# An antibody Fv against a Devosia cupin

Our target is a Cupin 2 conserved barrel domain-containing protein from unclassified Devosia.

Target sequence: MPKIDNSQPAGFDIPGVRFTPIASPSRGSSETGVWRARVEPGHEGVRHHMTREEIIVAVGGEGFVRTERGSEALKPGDAYAVPAFTEFELVAAPDVAFEVMVVLPVGGRAVVGSEPPFVPPWSA

Starting Fv, numbered sequentially along each chain: VH: QVQLVQSGAEVKKPGSSVKVSCKVSGGSLFFFAHNWVRQAPGQGLEWMGRIWLIIGEINYAQKFQGRVTITADESTSTAYMELSSLRSEDTAVYYCARIGFRGSDGIWGQGTMVTVSS VL: DIQMTQSPSSLSASVGDRVTITCQASQDIGDNLNWYQHKPGKAPNLLISDASRLQTGVPSRFSGSGSGTHFTFTISSLQPEDIATYYCQHYDDTSPITFGQGTKLEIK

Backbone model:
């Protein structure tokens, strides 16, 4: 299928963060997953790691990728390659939402705290 | 800090139902599994079930299958456990907890005493 | 389902004693075992995860060891505040979670 039609919004809304699937096995891709994440002003995502490398591409607003080594600011157009098994979180600036596109290989799993690895529902 | 704050004590008659709430503050109801564990007087800890919203899983201990219903309301960051067809042996303290797989969370609510008396 | 059997079911010891509690799993569970302390009127308190990993803020007199089917929990020098019931707990990435029947520890 050459085009993935995302004209009908789908999303996973949690307090302070919205995830929107773009491409995944259930949405027409076989090897690469892509989704949007929007972190509301002054909010942050959950600290976690992935079992595969994850690329975060800033597309709107302003925010940070925070790791054990510190925080890296991203502006629209910047990207951050998060290595597998690296704890991180996305942090929005105080006054503006942080919007990213996220790229992860199909089959990549998230790990939060001490829970078992799982496939994020927006990448399934 | 993550806190799990439960609803207050209840006295119930046999055959009725009870619904215990567990409000999550300082943490995520969505990303972490939340477990329900009870302890009857003089007895050990007994796992009842778990909800893990992000993957859409709800699991029940076999003993409670058919009598327990675990739900969540993300807008209020609150998990619920409802136990129906109450009997006197259901008198217990009921806990909600983040137990975790690699054993690391160890975050428990304060407990809710449910007394079932005829 | 996996059964967890603790030994002893109760024990009485003096302040300063070394206390040992064991837990047997009905099948190999690797190191997927936690130890909890539960005092009356309080929520259970996680002391040790993954058979041997001491939790933050837990005194170093507590320790755990073992893998497979046999696990040991030790208090190196018993203190008065250690009066509690202790539970081993098996976990995995699915249901069910299983607790041992508990060991009630008293001070002589």
């Amino acid at each position: 299928m050459p085009k993935i039609d995302n004209s009908q919004p789908a999303g996973f809304d949690i307090p302070g963060v919205r995830f929107t699937p773009i491409a995944s096995p259930s949405r027409g891709s076989s090897e690469t997953g892509v989704w949007r994440a929007r972190v509301e002003p002054g909010h942050e995502g959950v600290r976690h790691h992935m079992t595969r490398e994850e690329i975060i591409v800033a597309v709107g607003g302003e925010g940070f990728v925070r790791t054990e080594r510190g925080s890296e600011a991203l502006k629209p157009g910047d990207a951050y390659a998060v290595p597998a098994f690296t704890e991180f979180e996305l942090v929005a600036a105080p006054d503006v939402a942080f919007e990213v596109m996220v790229v992860l290989p199909v089959g990549g799993r998230a790990v939060v705290g001490s829970e078992p690895p799982f496939v994020p529902p927006w990448s399934a | 800090q993550v806190q799990l704050v439960q609803s207050g004590a209840e006295v119930k008659k046999p055959g009725s139902s009870v619904k215990v709430s567990c409000k999550v503050s300082g943490g995520s109801l969505f990303f972490f599994a939340h477990n329900w564990v009870r302890q009857a007087p003089g007895q050990g800890l007994e796992w009842m079930g778990r909800i893990w919203l992000i993957i859409g899983e709800i699991n029940y201990a076999q003993k409670f299958q058919g009598r327990v219903t675990i739900t969540a309301d993300e807008s209020t960051s609150t998990a619920y456990m409802e136990l129906s067809s109450l009997r006197s042996e259901d008198t217990a303290v009921y806990y909600c907890a983040r137990i975790g797989f690699r054993g690391s969370d160890g975050i428990w609510g304060q407990g809710t005493m449910v007394t079932v008396s005829s | 389902d996996i059964q967890m059997t603790q030994s002893p079911s109760s024990l009485s010891a003096s302040v300063g004693d070394r206390v040992t509690i064991t837990c047997q799993a009905s099948q190999d569970i690797g190191d997927n075992l936690n130890w909890y302390q539960h005092k009356p009127g309080k929520a259970p308190n996680l002391l040790i995860s993954d058979a041997s990993r001491l939790q933050t803020g837990v005194p170093s007199r507590f320790s755990g060891s073992g893998s497979g089917t046999h696990f040991t929990f030790t208090i190196s020098s018993l203190q008065p505040e250690d009066i509690a019931t202790y539970y081993c707990q098996h976990y995995d990435d699915t249901s069910p979670i299983t607790f041992g029947q508990g060991t009630k520890l008293e001070i002589k």

Every structure and outcome here comes from comparing computed models, and none is measured.

## The VH loops CDR-H2 and CDR-H3

We begin with leucine in place of VH Trp52, whose ring rests against the target's Glu115, Pro116 and Phe118. This variant is predicted to bind far less tightly than the starting design, our running best. It yields no reliable pose, but leucine plausibly cannot cover the surface that the broad ring does. Trp52 stays.

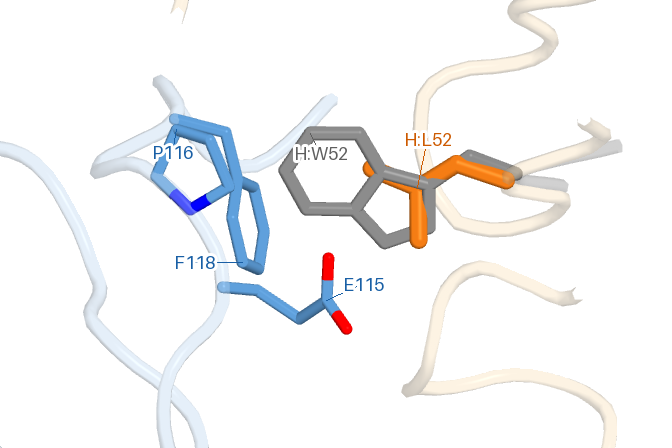
Leucine in place of VH Trp52 near Glu115, Pro116 and Phe118, with the old side chain gray, the new one orange and target residues blue. In every panel, a dashed line is a polar contact in that particular model; the description keeps to bonds found in a majority of the models.

Next come serine in place of VH Ile54 and leucine in place of VH Phe101. Ile54 touches the target's Phe118, Pro121 and Trp122, while Phe101 lies against Glu115 and Pro116 and forms a backbone hydrogen bond with Ser114. The variant is expected to bind much less avidly than the running best. Its placement is uncertain, and although both mutations shed nonpolar surface, we cannot apportion the loss. Neither is kept.

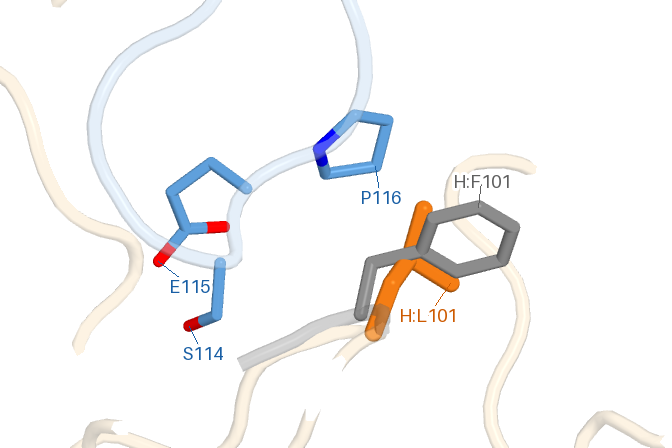
Leucine in place of VH Phe101, with the target's Ser114, Glu115 and Pro116.

Now take valine in place of VH Ile54, against that same patch of Phe118, Pro121 and Trp122. The modelled hold on the target gets tighter. Valine reaches all three residues, so the contacts alone don't explain the gain; perhaps a slightly smaller hydrophobic group fits more comfortably. This becomes the running best.

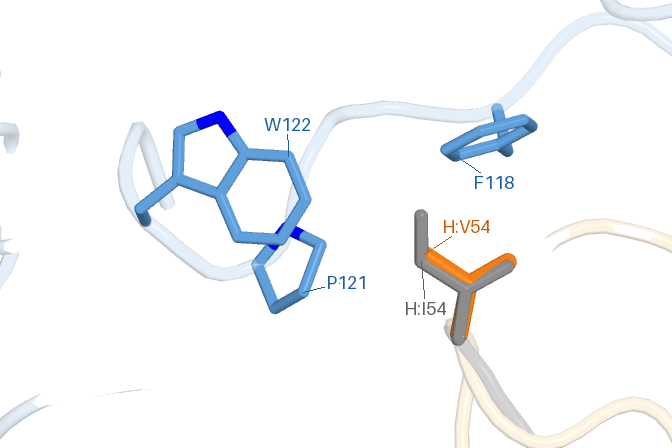
Valine in place of VH Ile54, beside the target's Phe118, Pro121 and Trp122.

The following trial pairs lysine in place of VH Ile99, which has no consistent target contact, with tyrosine in place of VH Phe101, the partner of Ser114, Glu115 and Pro116. Our screen predicts essentially unchanged binding. Lys99 meets the target's Ser114 and hydrogen-bonds to its backbone, but Tyr101 only grazes Val46 and Arg47, and VH Arg102 loses its backbone bond to Ser114. Gains and losses may cancel, and we keep neither mutation.

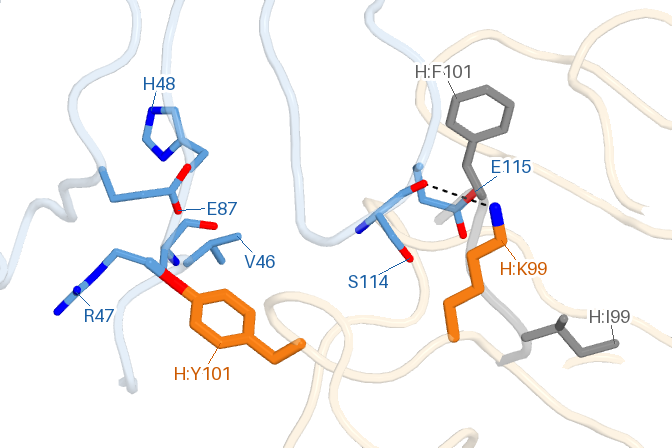
Lysine in place of VH Ile99 and tyrosine in place of VH Phe101 near the target's Val46, Arg47, Ser114 and Glu115, with the old binder overlaid on the new pose.

## CDR-H1 and the neighbouring VH loops

We turn to tyrosine in place of VH Phe30, which sits against the target's Ile14 and Trp122. This variant is predicted to bind more tightly than the running best. Tyrosine retains both partners, as suits another aromatic ring, though the contacts don't reveal what its hydroxyl adds. We carry Tyr30 forward with Val54.

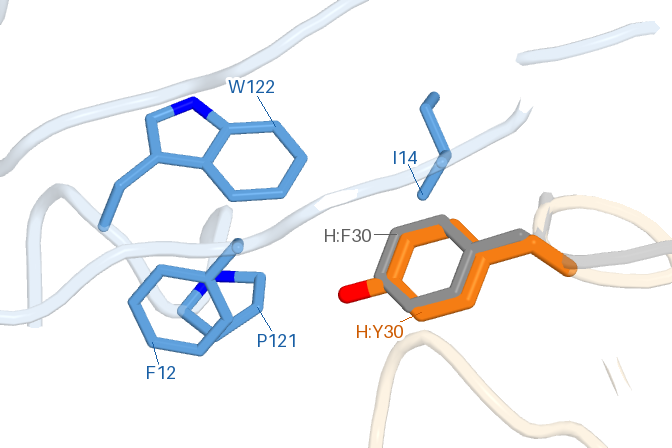
Tyrosine in place of VH Phe30, among the target's Phe12, Ile14, Pro121 and Trp122.

What about leucine in place of VH Asp105, whose negative charge lies close to that of the target's Glu115? The variant is expected to bind far less avidly than the running best, and no trustworthy pose emerges. Removing a like charge ought to ease repulsion, so the aspartate may have another job, perhaps shaping CDR-H3. It stays.

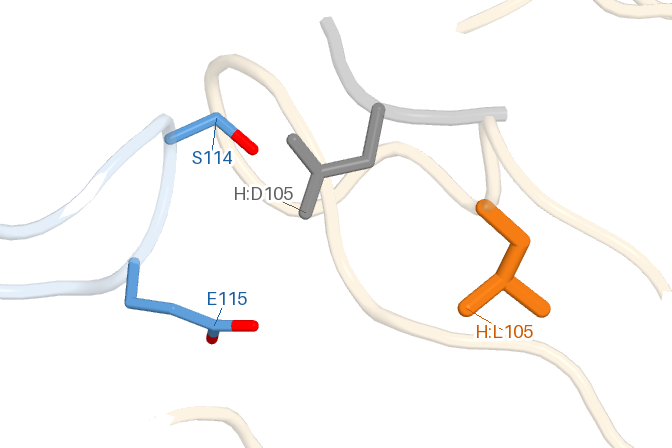
Leucine in place of VH Asp105 near the target's Ser114 and Glu115, with the variant overlaid on the earlier pose.

Now we combine asparagine in place of VH Tyr30 with tyrosine in place of VH Phe32. Tyr30 touches the target's Ile14 and Trp122, and Phe32 touches Val46, Val112 and Gly113. The modelled hold loosens. Asn30 keeps only Ile14, and Tyr32 loses Val46. Either loss of nonpolar contact could be responsible, and we drop the pair.

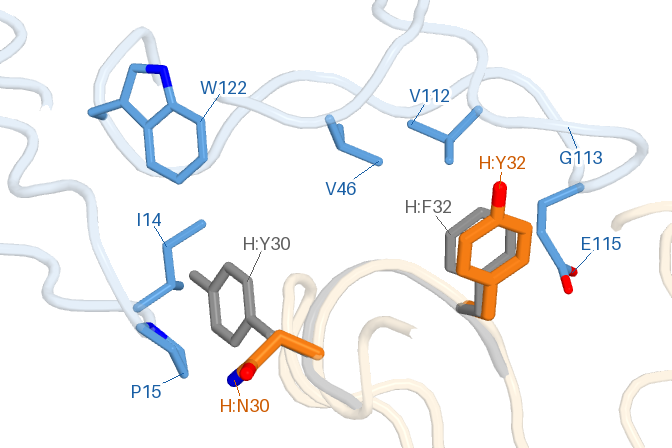
Asparagine in place of VH Tyr30 and tyrosine in place of VH Phe32, with target residues including Ile14, Val46, Val112, Gly113 and Trp122.

Then we try serine in place of VH Phe31 and tyrosine in place of VH Phe101. Phe31 nestles among the target's Ile14, Phe19, Val46, Val112, Phe118 and Trp122; Phe101 still meets Ser114, Glu115 and Pro116. The screen predicts much weaker binding. Ser31 reaches only the valines, while Tyr101 keeps Glu115 and Pro116 but lacks the bond to Ser114. Vacating a hydrophobic pocket looks costly, although the tyrosine may share the blame. Both are set aside.

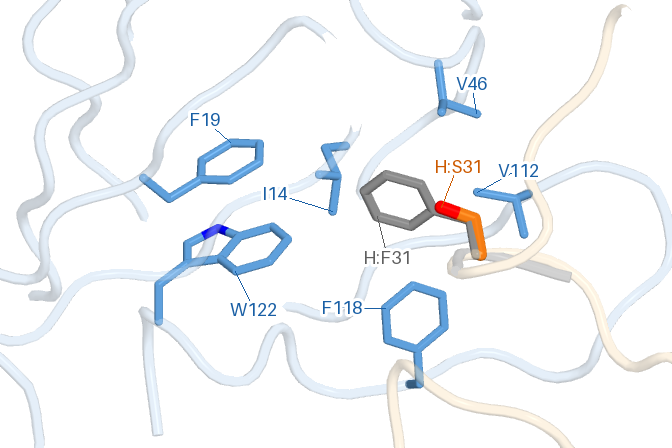
Serine in place of VH Phe31, amid the target's Ile14, Phe19, Val46, Val112, Phe118 and Trp122.

Another pairing puts isoleucine in place of VH Val54, beside the target's Phe118, Pro121 and Trp122, and tyrosine in place of VH Phe101, along Ser114 to Pro116. This variant is predicted to bind far less tightly than the running best. Both positions keep their contacts, backbone bond included, leaving no visible cause. Undoing the earlier valine mutation probably contributes, but tyrosine's share is unknown. The running best stands.

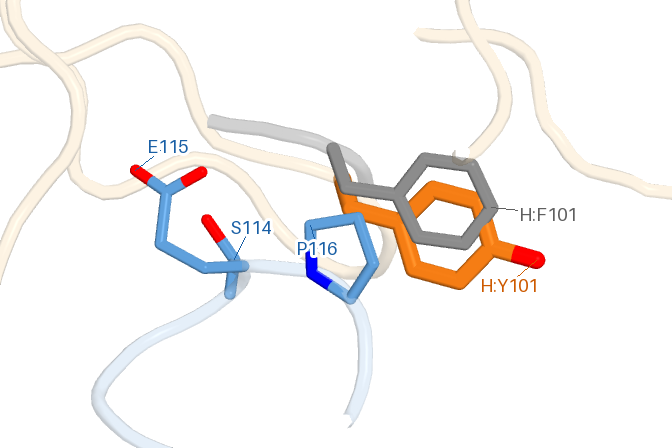
Tyrosine in place of VH Phe101, alongside the target's Ser114, Glu115 and Pro116.

## Around the target's Pro116 and Trp122

In the light chain, we try histidine in place of VL Asp93, which touches the target's Pro116. The variant is expected to bind about as well as the running best. Histidine also leans on Pro116, suggesting that this contact does not require a negative charge. We retain the aspartate.

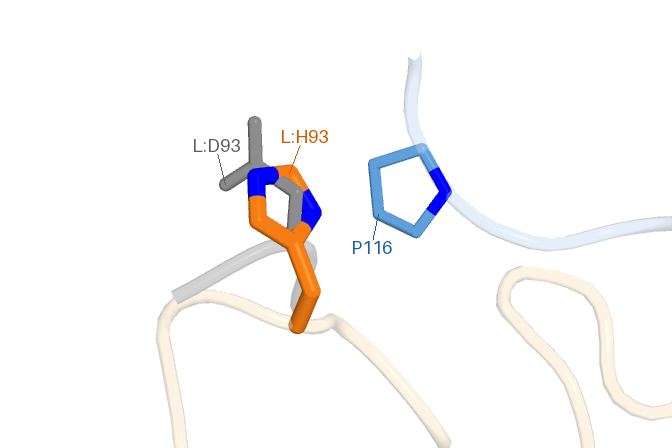
Histidine in place of VL Asp93, next to the target's Pro116.

Back in VH, consider phenylalanine in place of Asp105, the acidic neighbour of the target's Glu115. The modelled hold becomes far looser. Phe105 finds no lasting partner, and VH Phe101 now touches Ser114 without its backbone hydrogen bond. Together with the leucine result, this suggests that a bulky nonpolar group here disturbs the loop. Asp105 remains.

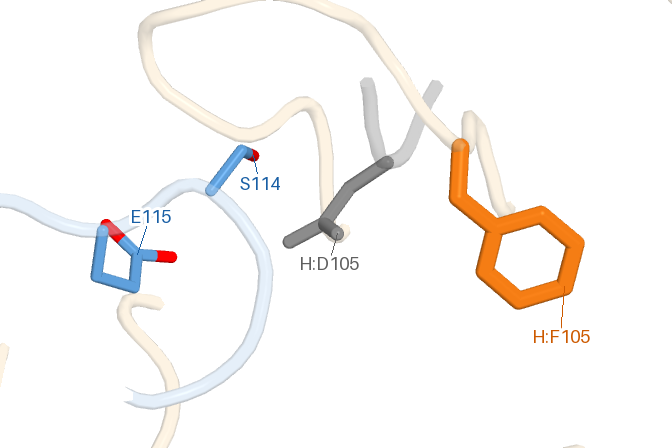
Phenylalanine in place of VH Asp105, with the target's Ser114 and Glu115.

Next is arginine in place of VH Tyr30, the ring against the target's Ile14 and Trp122. Our screen predicts a large drop in binding. Like asparagine, arginine keeps Ile14 and loses Trp122, so an aromatic ring seems better suited to bridging them than a flexible, charged chain. We discard the mutation.

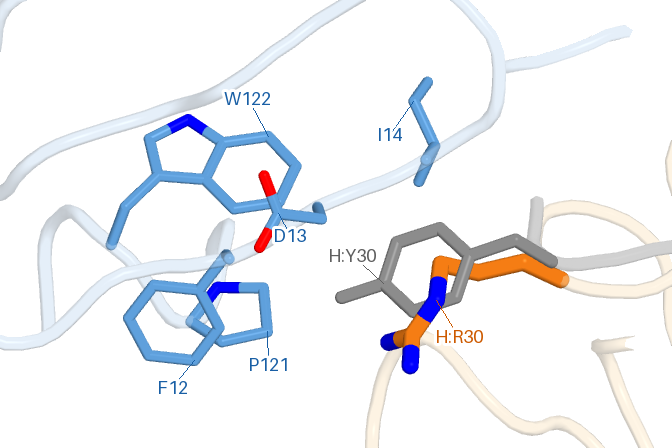
Arginine in place of VH Tyr30, near the target's Phe12, Asp13, Ile14, Pro121 and Trp122.

Now take phenylalanine in place of VH Tyr30, again at Ile14 and Trp122, with methionine in place of VH Phe101, at Ser114, Glu115 and Pro116. This variant is predicted to bind more tightly than the running best. Phe30 keeps both partners, Met101 lies on Glu115 and Pro116 without the Ser114 bond, and VH Phe32 gains contact with Glu115. Since tyrosine earlier outdid phenylalanine at position 30, methionine is the likelier source of the gain, perhaps because it bends to fit the target's loop. Both mutations go forward.

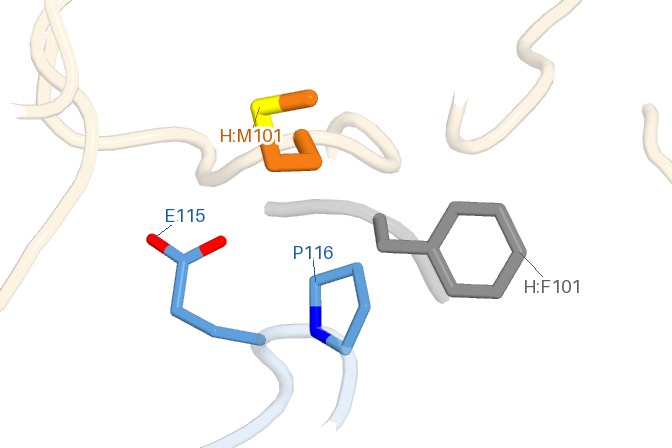
Methionine in place of VH Phe101 beside the target's Glu115 and Pro116, with the old binder overlaid on the new pose.

On this background we revisit histidine in place of VL Asp93, still against the target's Pro116. The variant is predicted to bind less avidly than the running best. Histidine keeps Pro116, but VH Phe32 loses Glu115. A previously neutral mutation now carries a computed cost, possibly through a small shift in how the Fv sits, so Asp93 stays.

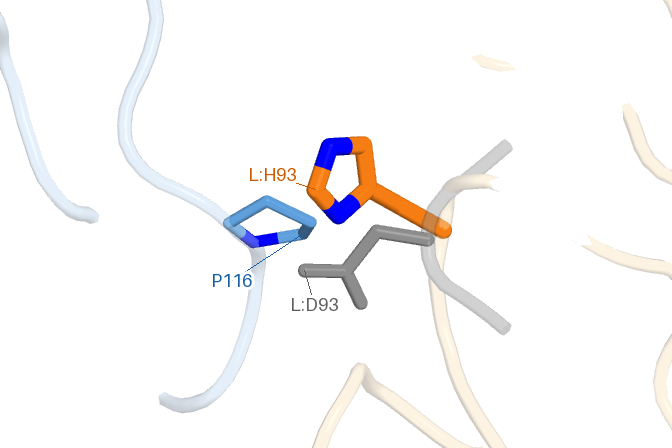
Histidine in place of VL Asp93 on the Met101 background, beside the target's Pro116.

## The interface as a whole

The overall best carries valine in place of VH Ile54 and methionine in place of VH Phe101, with position 30 back at phenylalanine. It is predicted to bind far better than the starting design, and its interface is modelled with confidence.

Its sequence: VH: QVQLVQSGAEVKKPGSSVKVSCKVSGGSLFFFAHNWVRQAPGQGLEWMGRIWLVIGEINYAQKFQGRVTITADESTSTAYMELSSLRSEDTAVYYCARIGMRGSDGIWGQGTMVTVSS VL: DIQMTQSPSSLSASVGDRVTITCQASQDIGDNLNWYQHKPGKAPNLLISDASRLQTGVPSRFSGSGSGTHFTFTISSLQPEDIATYYCQHYDDTSPITFGQGTKLEIK

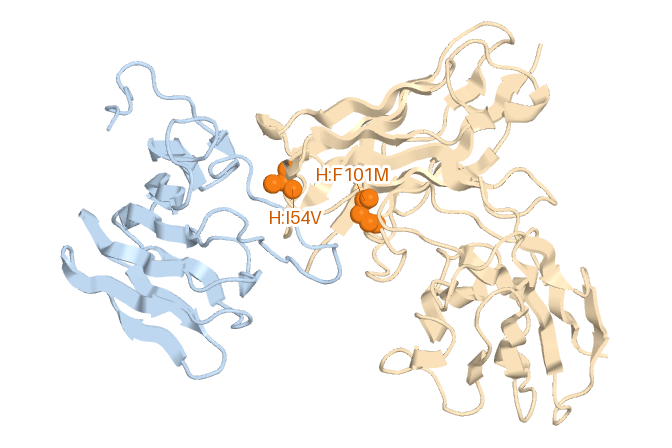
The final complex, with the target pale blue, the binder pale orange and side chains that differ from the start as orange spheres.

So what does this target want? The predictions favor aromatic rings across its hydrophobic surface: phenylalanine or tyrosine at VH 30 for Ile14 and Trp122, VH Phe31 in the pocket lined by Ile14, Phe19, Val46, Val112, Phe118 and Trp122, and VH Trp52 over Glu115, Pro116 and Phe118. The best design also keeps VH Phe32 against Val112 and Glu115.

Elsewhere they favor compact valine at VH 54, which joins VH Ile55 on the target's Phe118, and flexible methionine at VH 101, along Glu115 and Pro116. Hydrogen bonds from the VH Ala33 backbone to Glu115 and from VH Ser104 to Ser114 complete the modelled fit, with VL Asp93 best retained beside Pro116.

The predictions argue against leucine at VH 52, arginine at VH 30, and bulky nonpolar replacements for VH Asp105, however awkward its charge looks. Small polar residues at VH 30, 31 and 54 and tyrosine at VH 32 or 101 also look unpromising, although each appears only alongside another mutation.